How can a small protein grip a site that mixes greasy side chains, exposed backbone and charge? This site belongs to the GTP-dependent dephospho-CoA kinase of a Candidatus Bathyarchaeota archaeon, possibly one domain of it, and the binder is a 63-residue miniprotein. All structures and binding effects here are computed, not measured, and may be mistaken.

Target sequence: MFATVGDYVTQHIIEADIHPDIAVIDHRIMREDVEPLEFQREKIFVKNPPGSITIEAQEMLHKAITFNRKLGVVVEGEEDLLVLPLMAMMPTGSVIVYGQPREGMVVVTLTEERRRWAKNFMTMMEEKAN

Starting binder: MSKKEKLAFKAAVEYFKEGRPDNEDVAKRINIKLKEDTVIISVYDADTDEFLYSFEVPYSELQ

Predicted structure:
């Protein structure tokens, strides 16, 4: 399974004729009314305030992972931390791409070790917030 | 994106999707540099930012 997180990475990957199973964007660059036709896909919408990973966002990402069609996850707020729930929930061997190409894109091949790292990171975020 | 940029992006993503022998539990930061006849793909450890390796692919091999 292949996912992208972030408008810039998602736009560049799709323009390269590579189509992720899940695209997580916040619409700052890839607006439906001005974007290329190749991004015309079914979208789900979720609120995720800056610096957080909401339960709503996690539930919608789980749904997107189990949905047997290419989806756009449109985030009201910030999407960059949502890479962590994807690492926690996607099938082992999945590929996740995030970051910015000019500053370097990050490619993760999901292993059980990386999944455990992501879950631990999210646990530490919850402890800090409390 | 130019045709060269699209080919370079595709090659980089497909290279890592195929699971390379040195692609253990290490998240990788990838930088792409376009040259006239080739693309350089430079690979860094995403956790430490240490340089791992690079490789150069002619555009003629990307189709």
């Amino acid at each position: 399974m292949f996912a992208t997180v972030g408008d810039y990475v998602t736009q560049h990957i799709i323009e390269a004729d590579i189509h992720p199973d899940i695209a997580v964007i916040d619409h700052r660059i890839m607006r439906e009314d001005v974007e290329p036709l190749e991004f015309q896909r079914e979208k789900i919408f979720v609120k995720n305030p800056p610096g957080s990973i909401t339960i709503e966002a996690q539930e919608m990402l789980h749904k997107a992972i189990t949905f047997n069609r290419k989806l756009g996850v449109v985030v009201e707020g910030e999407e960059d931390l949502l890479v962590l729930p994807l690492m926690a929930m996607m099938p082992t061997g999945s590929v996740i791409v995030y970051g910015q190409p000019r500053e370097g894109m990050v490619v993760v091949t999901l292993t059980e070790e990386r999944r455990r790292w992501a879950k631990n990171f999210m646990t530490m975020m919850e402890e800090k917030a409390n | 994106m130019s045709k060269k940029e699209k080919l370079a992006f595709k090659a980089a993503v497909e290279y890592f999707k195929e699971g390379r022998p040195d692609n253990e539990d290490v998240a990788k930061r990838i930088n792409i540099k376009l040259k006239e006849d080739t693309v350089i793909i430079s690979v860094y450890d995403a956790d430490t930012d240490e340089f791992l390796y690079s490789f150069e692919v002619p555009y003629s091999e990307l189709q």

Initially, the binder's first helix rests on target F2, H12, I13, I18 and M105. Its first strand pairs with target M105 and V107, and two aspartates meet target R114. Every mutation is in the binder, and each mutant is compared with the baseline, the best design so far.

## Helix and strand

What comes of F to L at position 9, R to L at 29, I to R at 30 and N to H at 31?

Result: Predicted binding is weaker, with no reliable pose. Binder I30 lies against target M105 and V107, so arginine there may put charge on a greasy surface.

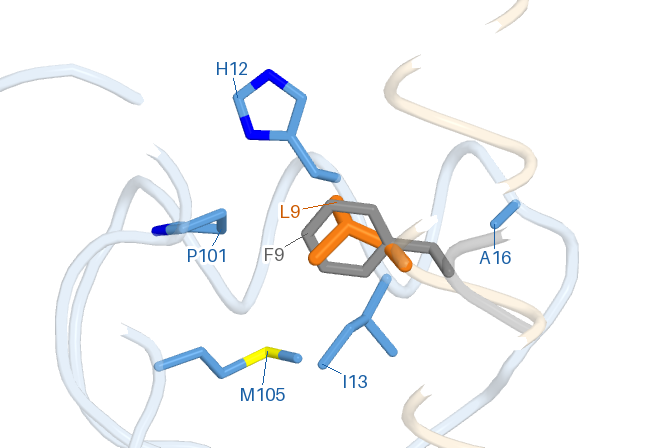
F to L at 9 near target H12, I13 and M105, with old side chain gray, new orange and target blue. These views use one predicted model apiece and draw its polar contacts as dashes; the text goes by what most predictions agree on, which may be fewer bonds.

## Two leucines

What about F to L at position 9 with D to L at 25?

Result: Predicted binding is essentially unchanged. Position 9 trades target P101 for A16. Position 25 loses its hydrogen bond to target T111 and salt bridge to R114, but its backbone now bonds to R114.

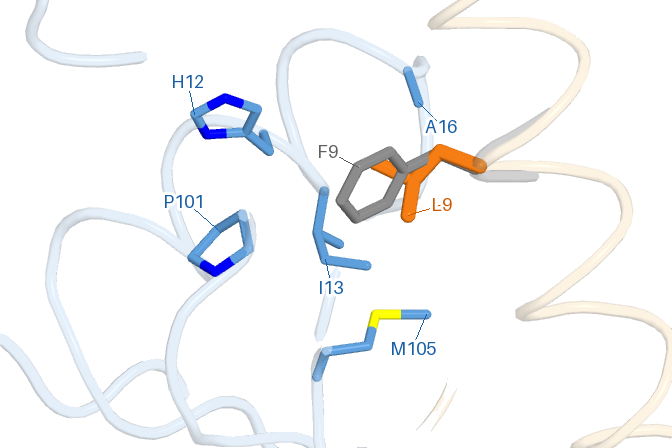
F to L at 9 near target A16 and P101.

## Helix and loop

How do V to I at position 13 and V to D at 26 fare?

Result: Predicted affinity rises, making this the baseline. The longer side chain at 13 adds target I13 and V97 to its nonpolar contacts. Binder D26 gains a salt bridge to target R114, a hydrogen bond to T111 and backbone pairing with T109. Either mutation could be responsible.

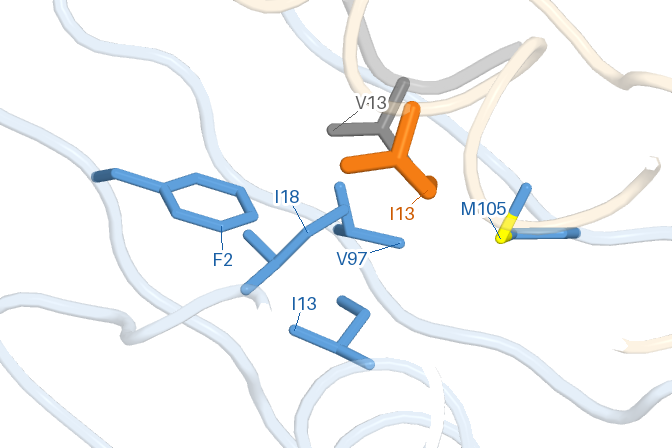
V to I at 13 among target F2, I13, I18, V97 and M105.

## Two isoleucines

What follows from I to K at position 13 and I to Y at 30?

Result: Predicted binding is far weaker, and no pose is convincing. Lysine probably buries a charge among target F2, I18 and V97, while tyrosine may crowd target M105.

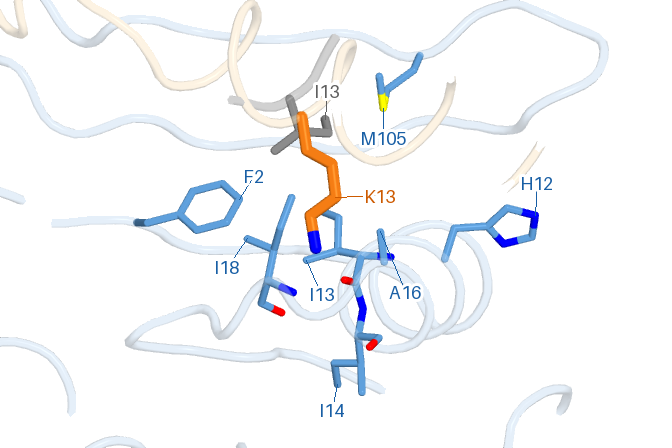
I to K at 13, overlaid on the baseline pose near target F2, I18 and M105.

## Two lysines

What about F to K at position 16 and A to K at 27?

Result: Predicted affinity falls sharply, leaving no dependable pose. Position 16 gives up a ring that rests on target V107, and lysine at 27 may be repelled by target R114.

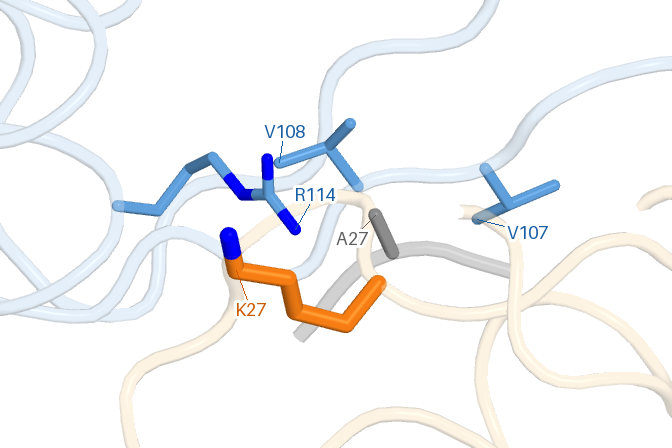
A to K at 27, overlaid on the baseline pose near target V107, V108 and R114.

## Along the helix

How do K to L at position 6 and F to L at 16 compare?

Result: The mutant ranks worse, although binder L6 now sits against target E15 and A16, and L16 still touches V107. Leucine may cover that valine less well, or the lysine's charge may be missed near E15.

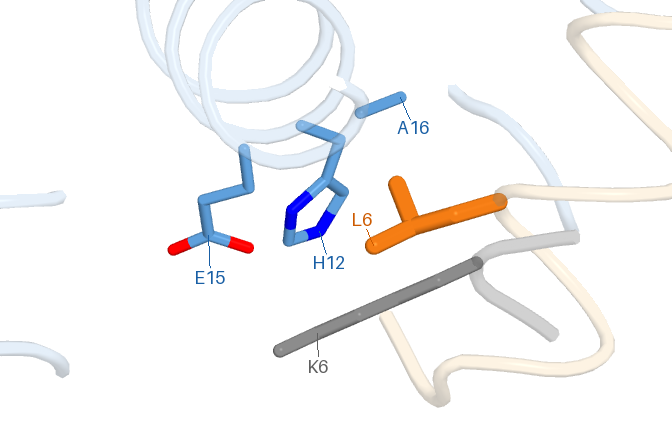
K to L at 6 near target E15 and A16.

## Two strands

What happens with K to Y at position 28 and T to S at 38?

Result: Predicted affinity stays about level. Position 28 bonds to target V107 through its backbone, which tyrosine preserves, and position 38 has no lasting target contact.

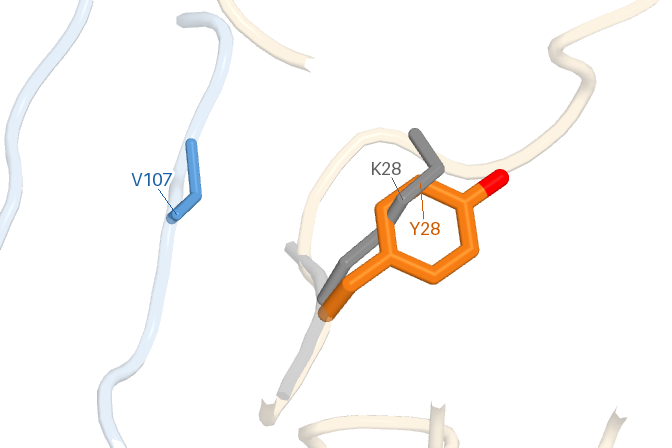
K to Y at 28 beside target V107.

## Four positions

What about E to N at position 14, K to Y at 17, A to S at 27 and K to P at 28?

Result: Predicted binding is greatly reduced, and the pose becomes uncertain. Proline is a likely cause, since it lacks the backbone NH used in strand pairing, here with target V107.

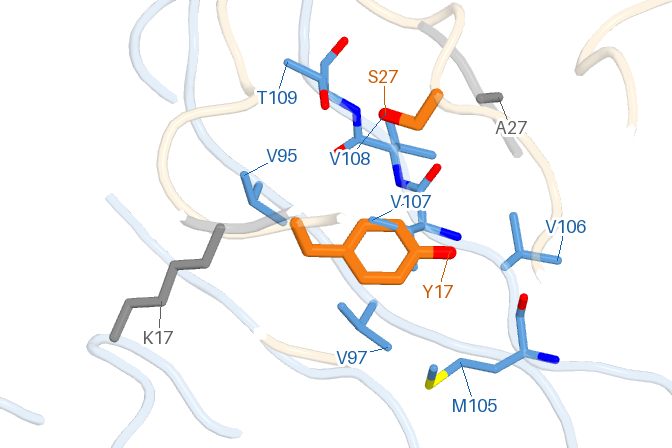
K to Y at 17 and A to S at 27, overlaid on the baseline pose near target V95 and V107.

## Positions 9 and 14

How does F to L at position 9 fare alongside E to M at 14?

Result: Predicted binding is stronger, and both mutations join the baseline. Binder L9 keeps target H12, I13 and M105 and adds A16, while M14 makes no persistent contact. The same leucine brought no net gain in an earlier pairing, so credit is uncertain.

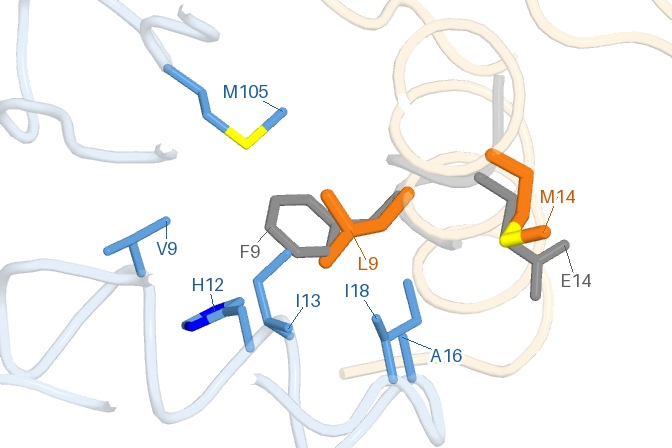
F to L at 9 and E to M at 14 near target H12, A16 and I18.

## Strand neighbors

What do A to I at position 27 and K to Y at 28 do?

Result: The pair is expected to enhance affinity and is carried forward. Where alanine only grazes the target, isoleucine nestles against its V106, V108 and R114. Position 28 keeps its backbone bond.

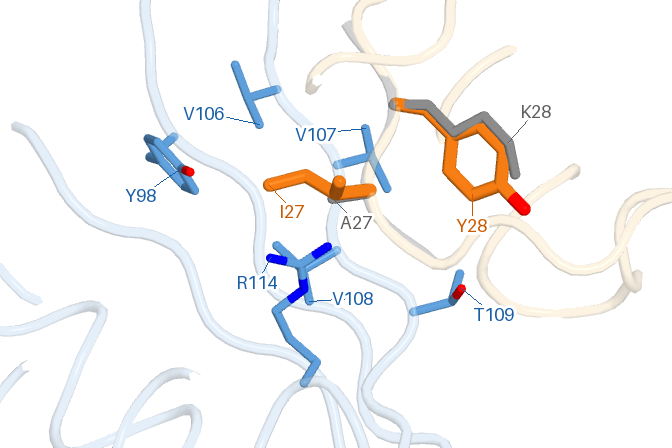
A to I at 27 and K to Y at 28 near target V106, V107, V108 and R114.

## Ring placement

What about F to I at position 16 and I to F at 30?

Result: The mutant ranks far worse. Both new side chains touch target V107, but binder I13 loses target F2 and V97, and binder L9 loses A16. Moving the bulk may unseat the helix.

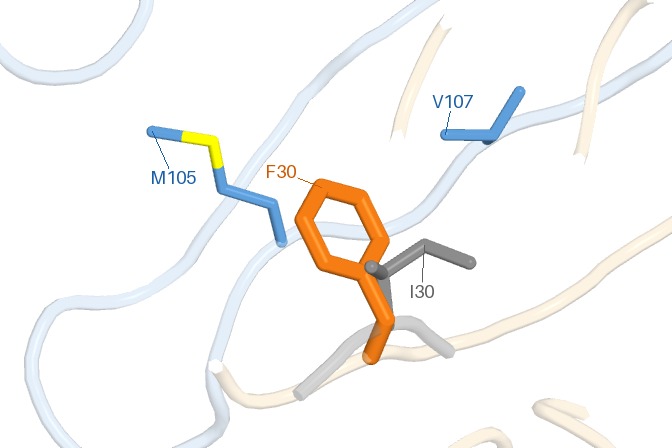
I to F at 30 near target M105 and V107.

## Smaller side chains

What comes of I to A at position 27 and Y to N at 28?

Result: Predicted binding barely changes, and the baseline stays. Alanine gives up the packing against target V106, V108 and R114, while backbone pairing with V107 survives. That packing therefore seems dispensable.

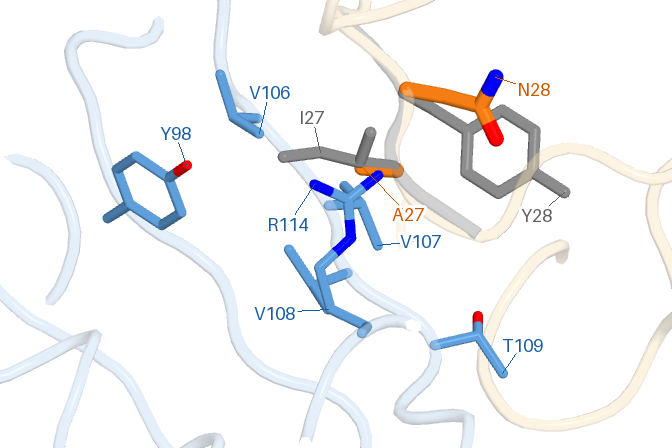
I to A at 27 and Y to N at 28 near target V106, V107 and V108.

## Loop into strand

How do D to A at position 26 and Y to W at 28 fare?

Result: Predicted affinity drops steeply. Position 26 loses its bonds to target T109, T111 and R114, which probably matters most. Tryptophan's new contact with T109 and a salt bridge from binder D25 to R114 do not compensate.

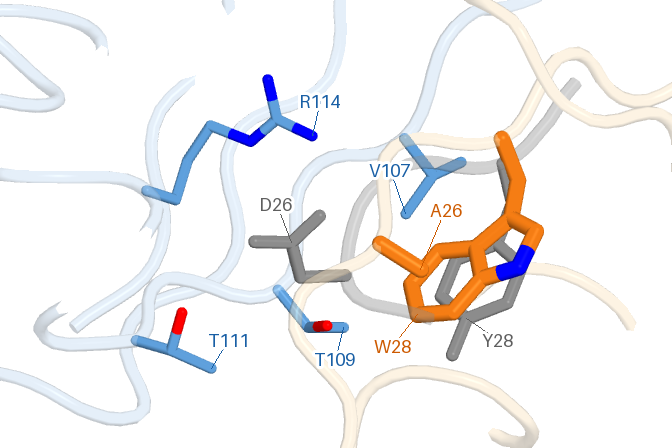
D to A at 26 and Y to W at 28 near target T109, T111 and R114.

## Positions 5 and 27

What about E to L at position 5 and I to L at 27?

Result: These are expected to reduce affinity. Binder L5 only brushes target R102, and L27 keeps isoleucine's partners. Farther away, binder L9 loses target I13 and binder I13 loses M105, hinting at a shifted helix.

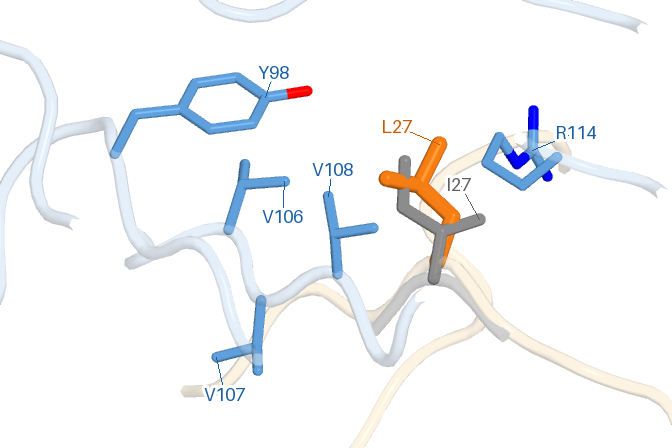
I to L at 27 near target V106, V108 and R114.

## Two charges

What follows from K to L at position 10 and D to I at 47?

Result: Predicted binding is reduced. Position 10 still touches target I18, but 47 loses its salt bridge to target R114, plausibly leaving that charge less well balanced.

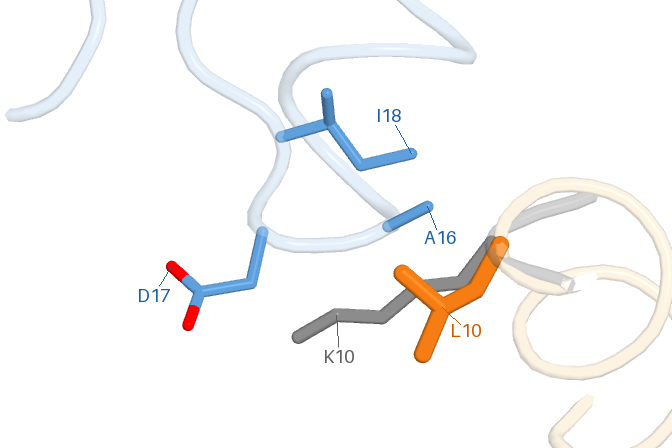
K to L at 10 near target A16, D17 and I18.

## Positions 13 and 29

How do I to M at position 13 and R to H at 29 compare?

Result: Predicted affinity falls. Position 29 still meets target G104, but 13 loses target M105. Flexible methionine may fit this patch less snugly than branched isoleucine.

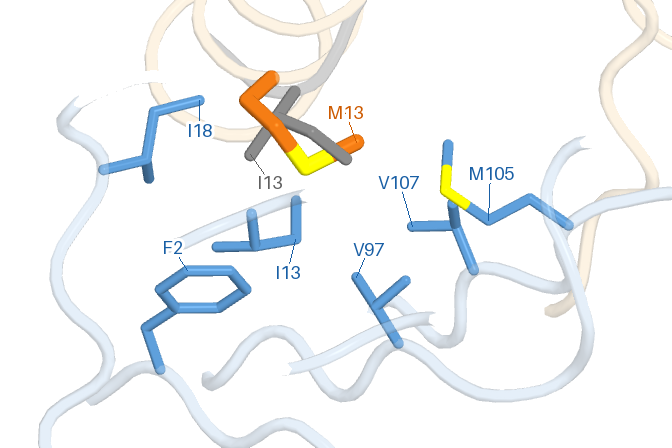
I to M at 13 among target F2, I18, V97 and M105.

## Helix lysines

What about K to R at position 10 and K to I at 17?

Result: Predicted binding is improved, giving a new baseline. Arginine keeps target I18 and adds hydrogen bonds to the backbone of A16 and D17. Isoleucine offers target F2 a wholly nonpolar partner, so both may contribute.

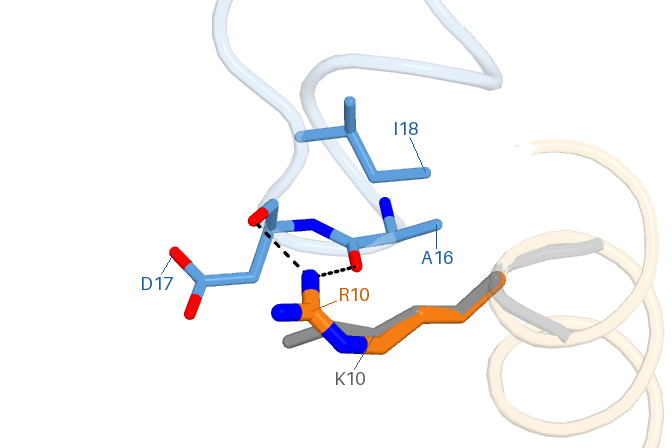
K to R at 10 near target A16, D17 and I18.

## Near the N-terminus

What do M to L at position 1 and L to V at 9 do?

Result: Predicted binding is weaker. Position 1 loses target A16, and 9 loses target H12 and M105, which valine is probably too short to reach.

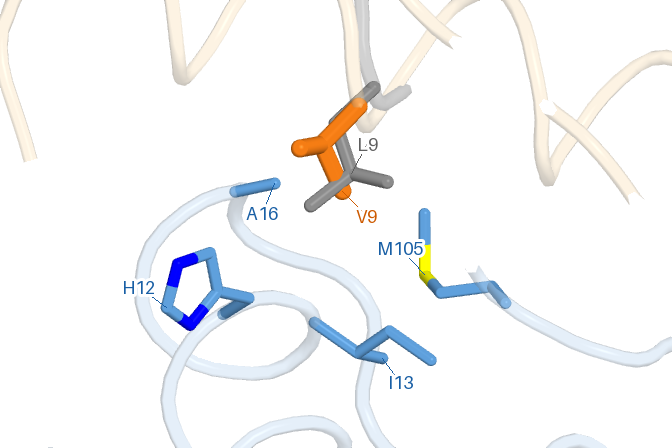
L to V at 9 near target H12, I13, A16 and M105.

## Around the edges

What about Y to H at position 15, E to N at 18, D to A at 25 and D to E at 37?

Result: The mutant ranks better and becomes the baseline. None of these residues engages the target firmly, before or after. Binder R20 newly touches target T109, but the contacts leave the gain largely unexplained.

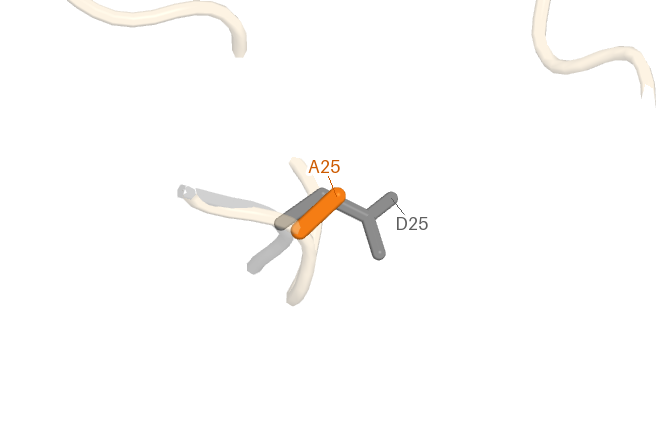
D to A at 25, with no target residue close enough to draw.

## What the target wants

That baseline is the best design overall, with a confidently modelled interface and much stronger predicted binding than the start.

Final binder: MSKKEKLALRAAIMHFINGRPDNEADIYRINIKLKEETVIISVYDADTDEFLYSFEVPYSELQ

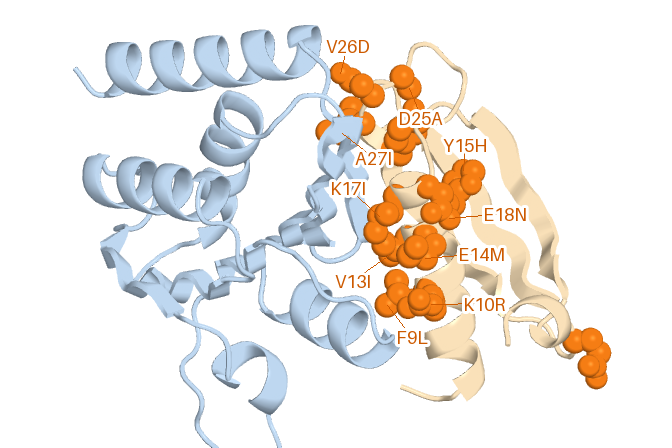
The final complex, with target pale blue, binder pale orange and side chains changed from the start as orange spheres.

Because mutations come in groups, preferences at single positions are inferences. On the binder's helix, the predictions favor well-fitted nonpolar side chains: leucine at 9 toward target H12 and M105, isoleucine at 13 among target F2, I18 and V97, phenylalanine at 16 on target V107, and isoleucine at 17 on F2. Arginine at 10 adds bonds to the target's backbone.

On the strand, they favor intact backbone pairing at 28 and 30, with isoleucine at 30. Position 27 accepts alanine or isoleucine, and 28 accepts lysine, tyrosine or asparagine. Aspartates at 26 and 47 suit target R114, with 26 also bonding to target T109 and T111.

The predictions argue against positive charge at 13, 16, 27 or 30, rings at 30, proline at 28, smaller side chains than leucine at 9 or phenylalanine at 16, and removing the aspartate at 26 or 47.